Interviewer: The target is an ArsR family DNA-binding transcriptional regulator from Mycobacteriales: MGRASADPPHTPSLVHPAAPDQAHLDAATGTFRMLSDPTRLHILWLLADAEADVSALIEAVGASRTAVSQHLAKLRFTGLVETRREGRRIIYRIRDGHLARLVREGLNHADHVVTGEPPHS

The starting nanobody is: QVQLVETGGGLVQPGGSLRLSCTASGFTSSDSIMYWVRQAPGKGLEWLSGIDDDGEFISYARSVKGRFTISRDNAKNTLYLQMNSLQPDDTAVYFCVKEVLDEEDDEFERYWGQGTQVTVSS

Predicted starting complex, target first:
């Protein structure tokens, strides 16, 4: 009776999801560390809306060209953004829709903090 | 006159360890991503590990994770690769690479060292 091997979950039952292992915790905390810089977070928020080149990001963020370019290099190195060449321009985009949603949810939460919704138990 | 010089290669028995160093000179800033790449005989280039400018972010290829450790000392302009548990298929020329921003076109240029030979053999 090999029926157990013929019944893999292709949509897991989420009543009791498995706890994250160390590899997942390390990957997730690495992502959060990348998000923890205000300039990188601002860049990612812009990219969550639409892909952009360096010049558009500099204009929107208001940081130096060198700073924005170095943040983009870190984001590319860590795999959070990818690039393609379009003529003479390098276009940056977020690779993973989960990251885009995470960035938006983080700033939605921050909006609640900034606009003063008091916490209730 | 920028230059990257790798040292520390050599012959080692299986299971042994080596520490590679890469000293950068002539660069105006240490603000760069650096990484190690190897080329085994008759094979293409294989990216192994990278580290950002301040060491905050480090990544490893699956083939070396847990055995190799990348680090850098920006005061000495030196990149390191500690290689443990070496096996014959780690035999390769190991290259240090530094990405430097070209301020004229906002692209990063890659500078390569000459490589250092690592041979793992009984």
């Amino acid at each position: 009776m090999g029926r157990a091997s013929a019944d893999p979950p292709h949509t897991p039952s989420l009543v009791h999801p498995a706890a994250p292992d160390q590899a997942h915790l390390d990957a997730a905390t690495g992502t959060f560390r990348m998000l923890s810089d205000p300039t990188r977070l601002h860049i990612l928020w812009l990219l969550a809306d639409a892909e952009a080149d360096v010049s558009a990001l500099i204009e929107a963020v208001g940081a130096s060209r060198t700073a924005v370019s170095q943040h983009l290099a870190k984001l590319r190195f860590t795999g959070l953004v990818e690039t393609r060449r379009e003529g003479r321009r390098i276009i940056y985009r977020i690779r993973d829709g989960h990251l885009a949603r995470l960035v938006r949810e983080g700033l939605n939460h921050a909006d609640h903090v900034v606009t003063g919704e008091p916490p209730h138990s | 006159q920028v230059q990257l010089v790798e040292t520390g290669g050599g012959l080692v028995q299986p299971g042994g360890s080596l520490r590679l160093s890469c000293t950068a000179s002539g660069f105006t800033s240490s603000d760069s991503i650096m990484y190690w790449v190897r080329q085994a005989p008759g094979k293409g280039l294989e990216w192994l590990s990278g580290i950002d400018d301040d060491g905050e972010f480090i990544s490893y290829a699956r083939s070396v994770k847990g055995r190799f450790t990348i680090s850098r000392d920006n005061a000495k302009n030196t990149l390191y690769l500690q290689m443990n548990s070496l096996q014959p298929d780690d035999t390769a020329v190991y290259f240090c690479v530094k990405e430097v921003l070209d301020e004229e076109d906002d692209e990063f240029e890659r500078y390569w060292g000459q490589g250092t030979q690592v041979t793992v053999s009984s």

Designer: Every structure and outcome here is a computational prediction, not an assay result.

Interviewer: Numbering each chain sequentially, what about giving the binder leucine in place of Ile33, glutamine in place of Asp52, isoleucine in place of Glu107 and threonine in place of Phe108?

Designer: Ile33 and Phe108 meet the target's Ala73, while Asp52 and Glu107 form salt bridges with its Lys74 and Arg85. The design greatly underperforms in silico. No reliable pose emerges, so the cause is unclear.

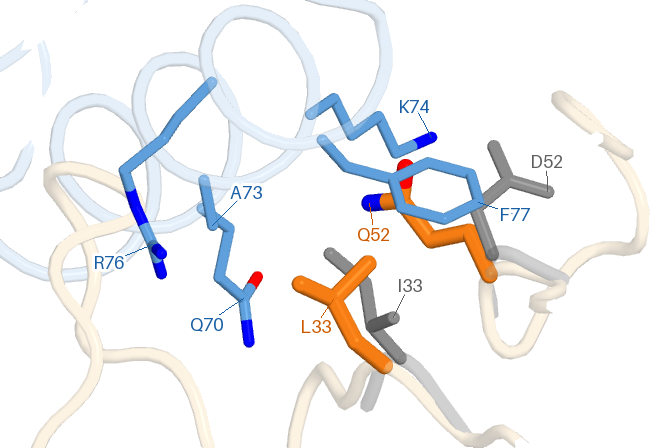
Leucine in place of Ile33 and glutamine in place of Asp52, overlaid on the parent pose (old gray, new orange), with target Ala73, Lys74 and Phe77 (blue). Dashes in these pictures mark polar contacts in a single prediction; some don't hold up in repeat predictions, and the text doesn't count them.

Interviewer: Glycine in place of Asp54, leucine in place of Glu56 and methionine in place of Phe57?

Designer: Asp54 pairs with target Lys74, Glu56 grazes target Arg33, and Phe57 covers target Arg33, Met34, Phe77 and Thr78. This is predicted to be strongly deleterious. Docking becomes uncertain, perhaps from losing both charge and ring.

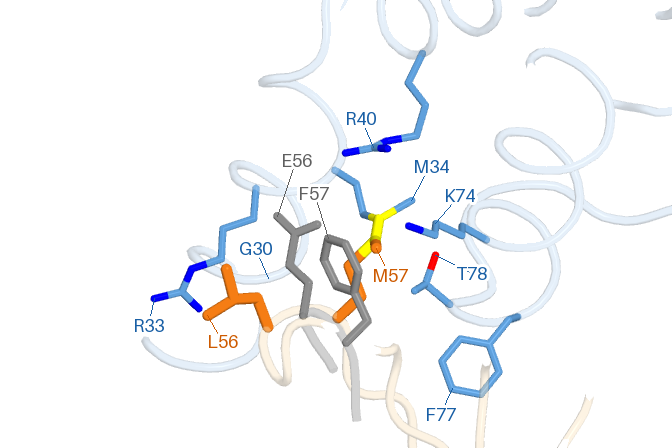
Replacements Met57 and Leu56, with target Arg33, Met34 and Phe77.

Interviewer: Leucine in place of Ile33 and threonine in place of Ile51?

Designer: Ile33 rests against target Ala73 and Phe77; Ile51 brushes the latter. The design underperforms in silico and has no dependable pose to explain why.

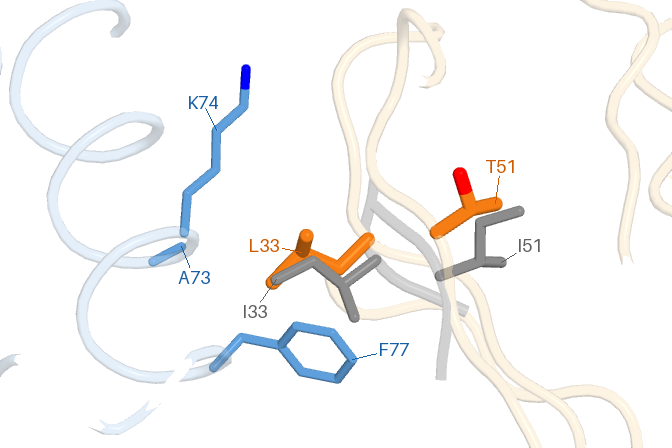
Replacements Leu33 and Thr51, with target Ala73 and Phe77.

Interviewer: Asparagine in place of Asp31, lysine in place of Glu107 and tryptophan in place of Phe108?

Designer: Asp31 skims target Gln70, Glu107 pairs with target Arg85, and Phe108 lies on the target helix at Ser69 and Ala73. The set is predicted to be neutral. Asn31 settles against that glutamine and Trp108 reaches target Arg76, possibly offsetting repulsion between Lys107 and target Arg85. The parent sequence stays.

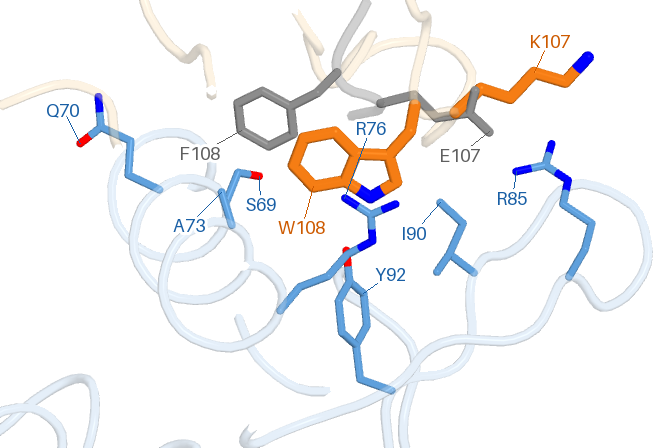
Replacements Trp108 and Lys107, with target Arg76 and Arg85.

Interviewer: Arginine in place of Gly50, valine in place of Ile51 and glutamate in place of Asp54?

Designer: In CDR2, Gly50 and Ile51 hardly reach target Phe77, and Asp54 pairs with target Lys74. The design underperforms badly in silico. Its placement is unresolved, though arginine may be too bulky for a glycine's space.

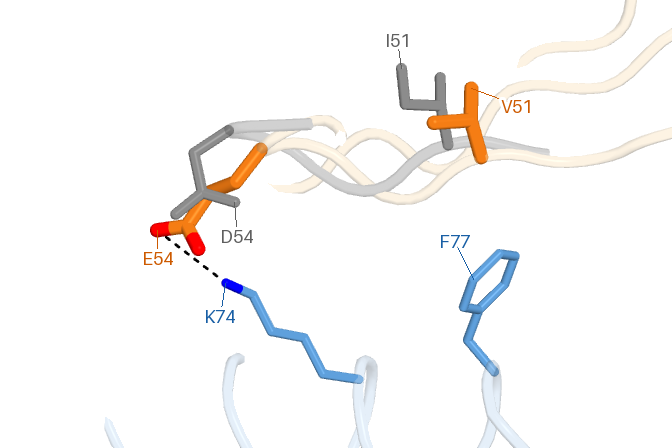
Replacements Glu54 and Val51, with target Lys74 and Phe77.

Interviewer: Phenylalanine in place of Leu101 and tyrosine in place of Phe108?

Designer: Leu101 contacts target Thr66 and Ser69, and Phe108 target Ser69 and Ala73. The pair is predicted to be neutral and is not kept. Tyr108 hydrogen-bonds to the helix backbone, perhaps balancing the packing lost at binder positions 33 and 101.

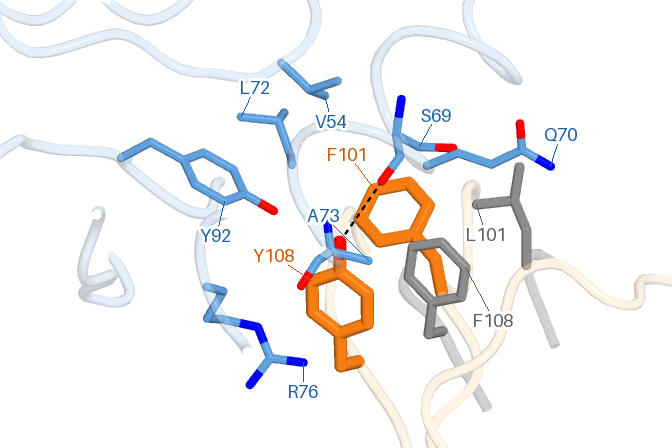
Replacements Tyr108 and Phe101, with target Ser69, Ala73 and Arg76.

Interviewer: Asparagine in place of Asp31, phenylalanine in place of both Leu101 and Glu103, and leucine in place of Asp105?

Designer: Only Leu101 has firm contacts, with target Thr66 and Ser69. This design outperforms in silico and becomes the parent sequence. Phe101 spans target Val54 and Ser69, Phe103 lies against target Arg65 and Thr66, and binder Asp106 gains a hydrogen bond to target Ser55. Broader aromatic packing by CDR3 probably helps, although no replacement is isolated.

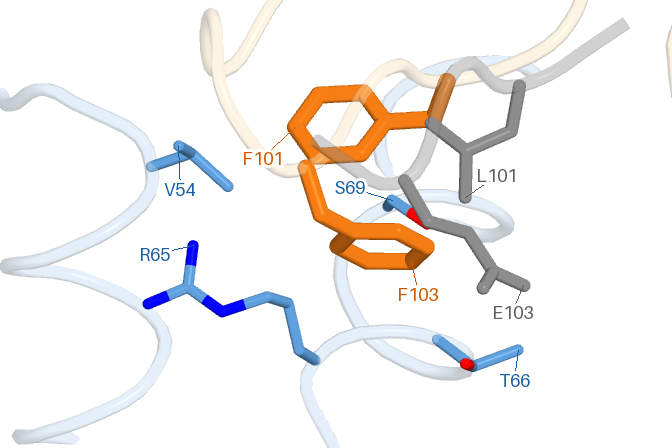
Replacements Phe101 and Phe103, with target Val54, Arg65, Thr66 and Ser69.

Interviewer: Asparagine in place of Asp106 and tryptophan in place of Phe108?

Designer: Asp106 bonds with target Ser55 and Arg65, while Phe108 now sits on target Ala73 and Arg76. The change is predicted to be deleterious. Trp108 adds a hydrogen bond to target Tyr92, but uncharged Asn106 keeps only faint contacts, so the lost salt bridge and serine bond may outweigh it.

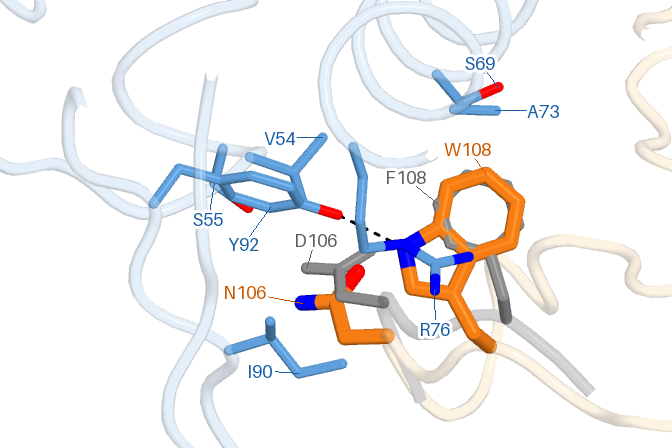
Replacements Trp108 and Asn106, with target Ser55, Arg76 and Tyr92.

Interviewer: Tyrosine in place of Ser32 and valine in place of Ile33?

Designer: In CDR1, Ser32 has no stable partner, and Ile33 touches target Ala73 and Phe77. The design outperforms the parent sequence in silico, and both replacements carry forward. Tyr32 hydrogen-bonds to target Ser69 and leans on Gln70 beside it, while Val33 preserves the packing. The longer tyrosine plausibly fills a gap, though valine may contribute.

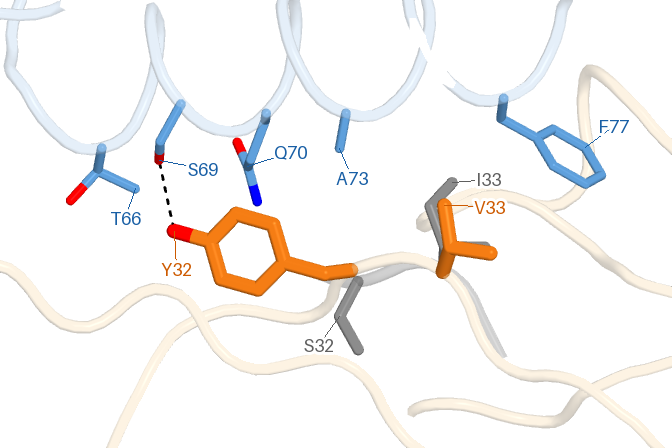
Replacements Val33 and Tyr32, with target Ser69, Gln70 and Phe77.

Interviewer: Phenylalanine in place of Ser29, threonine in place of Ile58, asparagine in place of Asp106 and tryptophan in place of Phe108?

Designer: Ser29 and Ile58 make little or no contact. Asp106 engages target Val54, Ser55 and Arg65, and Phe108 target Ala73 and Arg76. In silico, this underperforms. Asn106 and Trp108 find new hydrogen bonds, but the salt bridge disappears and binder Tyr32 leaves target Ser69, which may cost more.

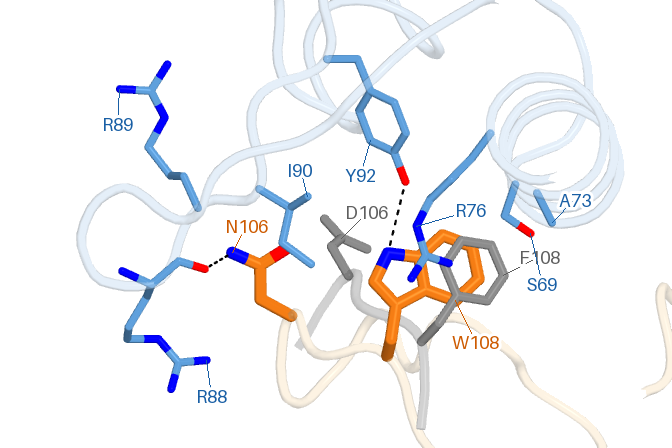
Replacements Trp108 and Asn106, with target Ala73, Arg88 and Tyr92.

Interviewer: Tryptophan in place of Val33, threonine in place of Phe57 and phenylalanine in place of Ile58?

Designer: All three old residues border target Phe77, Ile58 only lightly. The combination is predicted to be highly deleterious. No convincing complex forms; crowding at position 33 or losing the ring at 57 could be responsible.

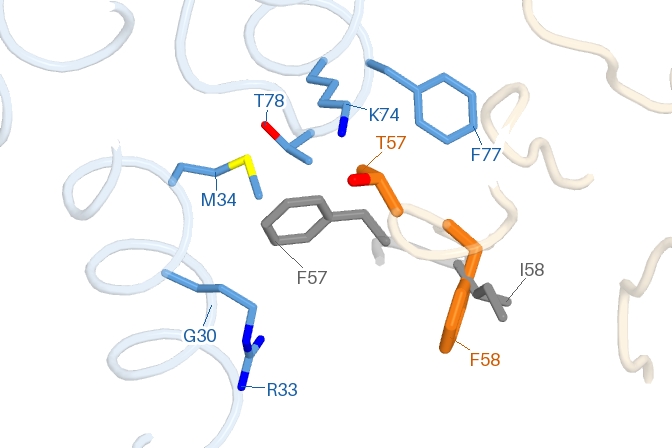
Replacements Thr57 and Phe58, with target Met34, Phe77 and Thr78.

Interviewer: Leucine in place of Tyr32, serine in place of Glu56 and tryptophan in place of Phe108?

Designer: Tyr32 bonds to target Ser69, Glu56 now bonds to target Arg33 and Lys74, and Phe108 meets target Ala73 and Arg76. The design underperforms severely in silico. Without a trustworthy pose, I can only suspect the missing tyrosine hydroxyl and negative charge.

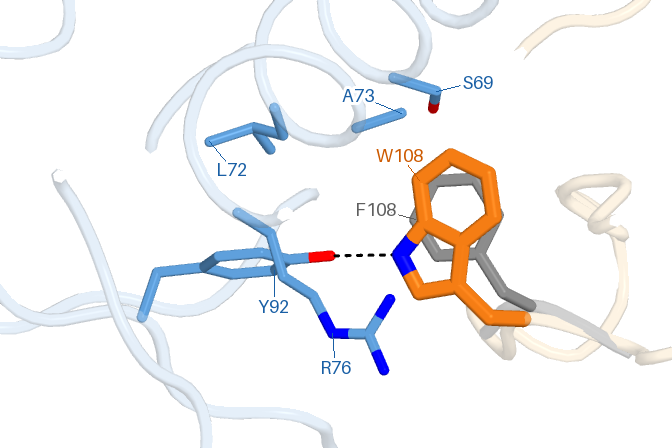
Replacement Trp108, with target Ala73, Arg76 and Tyr92.

Interviewer: Serine in place of Tyr32, leucine in place of Ser59, threonine in place of Phe103 and glutamine in place of Glu107?

Designer: Their target partners are, respectively, Ser69 and Gln70; Phe77; Arg65 and Thr66; and Arg85. This is predicted to be deleterious. Ser32 loses contact, Thr103 retains only target Arg65, and Gln107 trades a salt bridge for a hydrogen bond and some packing. The smaller residues at 32 and 103 probably cover the helix less well.

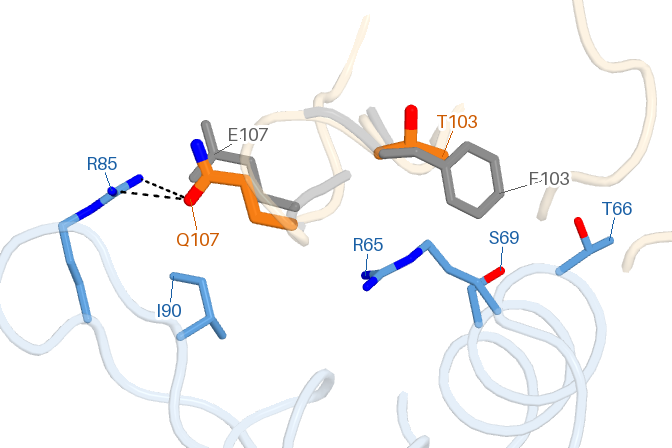
Replacements Thr103 and Gln107, with target Arg65, Arg85 and Ile90.

Interviewer: Glutamine in place of Leu105, tryptophan in place of Phe108 and tyrosine in place of Arg110?

Designer: Leu105 grazes target Arg88, Phe108 contacts target Ala73 and Arg76, and Arg110 puts a positive charge beside that same Arg76. The design outperforms in silico and becomes the parent sequence. Tyr110 hydrogen-bonds to target Arg76, Trp108 reaches Ile90 and Tyr92 on a target strand, and Gln105 stays peripheral. Relieved repulsion is a plausible reason, since earlier designs containing Trp108 bring no gain, but the credit belongs to the set.

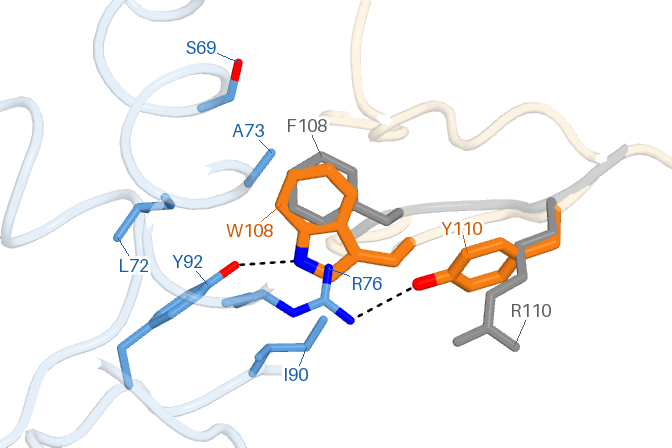
Replacements Trp108 and Tyr110, with target Arg76, Ile90 and Tyr92.

Interviewer: Asparagine in place of Phe101 and aspartate in place of Tyr110?

Designer: Phe101 covers target Val54 and Ser69, and Tyr110 bonds to target Arg76. The pair is predicted to be sharply deleterious. Asn101 scarcely reaches the target, Asp110 finds no lasting partner, and binder Tyr32 loses target Ser69. Aspartate's charge should suit arginine, but it may be too short.

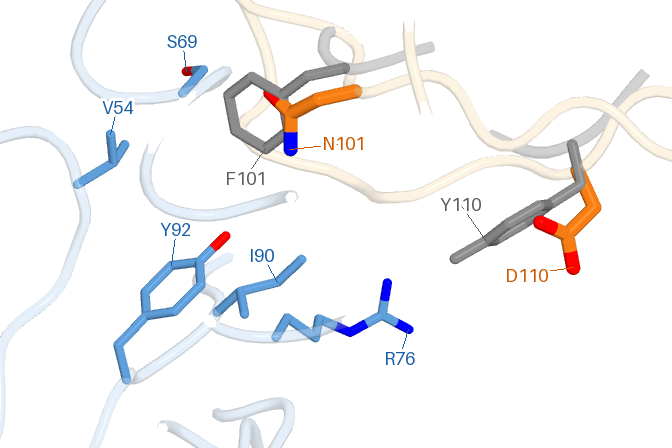
Replacements Asn101 and Asp110, with target Val54, Ser69 and Arg76.

Interviewer: Tyrosine in place of both Ser30 and Glu99, methionine in place of Asp52 and serine in place of Phe57?

Designer: Ser30 is marginal, Asp52 and Glu99 pair with target Lys74 and Arg76, and Phe57 covers the patch around target Phe77. In silico, the design underperforms by a wide margin. It has no settled pose, plausibly because two salt bridges and a ring vanish together.

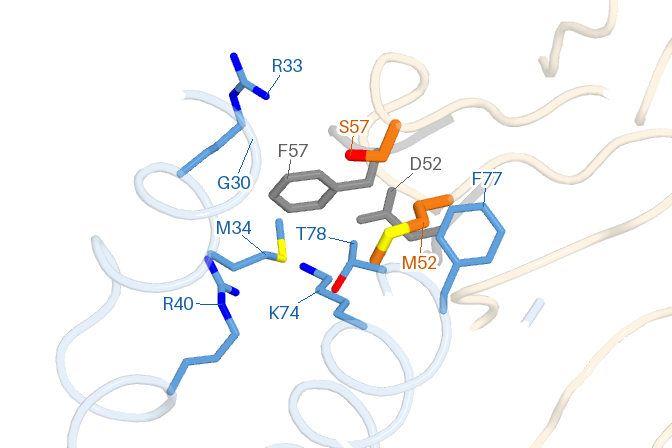
Replacements Ser57 and Met52, with target Met34, Lys74 and Phe77.

Interviewer: Which design is best overall?

Designer: The one carrying Asn31, Tyr32, Val33, Phe101, Phe103, Gln105, Trp108 and Tyr110. It far outperforms the start in silico, with a confidently modelled interface: QVQLVETGGGLVQPGGSLRLSCTASGFTSSNYVMYWVRQAPGKGLEWLSGIDDDGEFISYARSVKGRFTISRDNAKNTLYLQMNSLQPDDTAVYFCVKEVFDFEQDEWEYYWGQGTQVTVSS

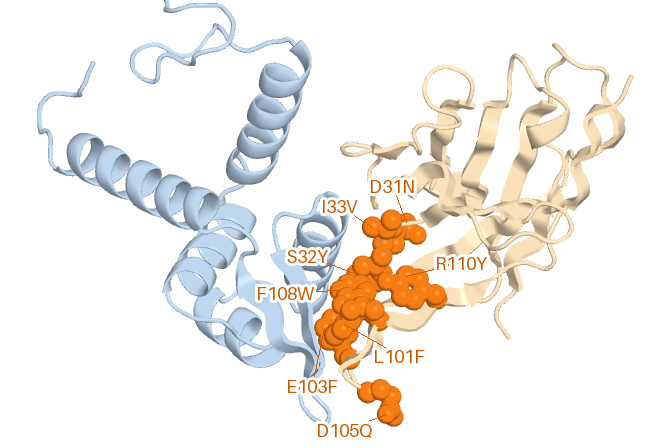
The final complex, with the target pale blue, the binder pale orange and side chains that differ from the start as orange spheres.

Interviewer: What does this target want from a binder?

Designer: The predictions favor acids facing its positive charges: binder Asp52, Asp53 and Asp54 around target Lys74, and binder Glu99 at target Arg76. They also favor keeping binder Asp106, although its partners shift between designs.

Elsewhere they mostly favor aromatic rings. Binder Phe57, with compact Val33, covers the region around target Phe77. Binder Tyr32, Phe101 and Phe103 surround target Ser69, while binder Trp108 and Tyr110 hydrogen-bond to target Tyr92 and Arg76.

They disfavor designs that remove those rings or acids, or put leucine or tryptophan at binder position 33, and position 110 seems better served by tyrosine than by arginine or aspartate. Because the replacements come in groups, each single-position preference remains an inference.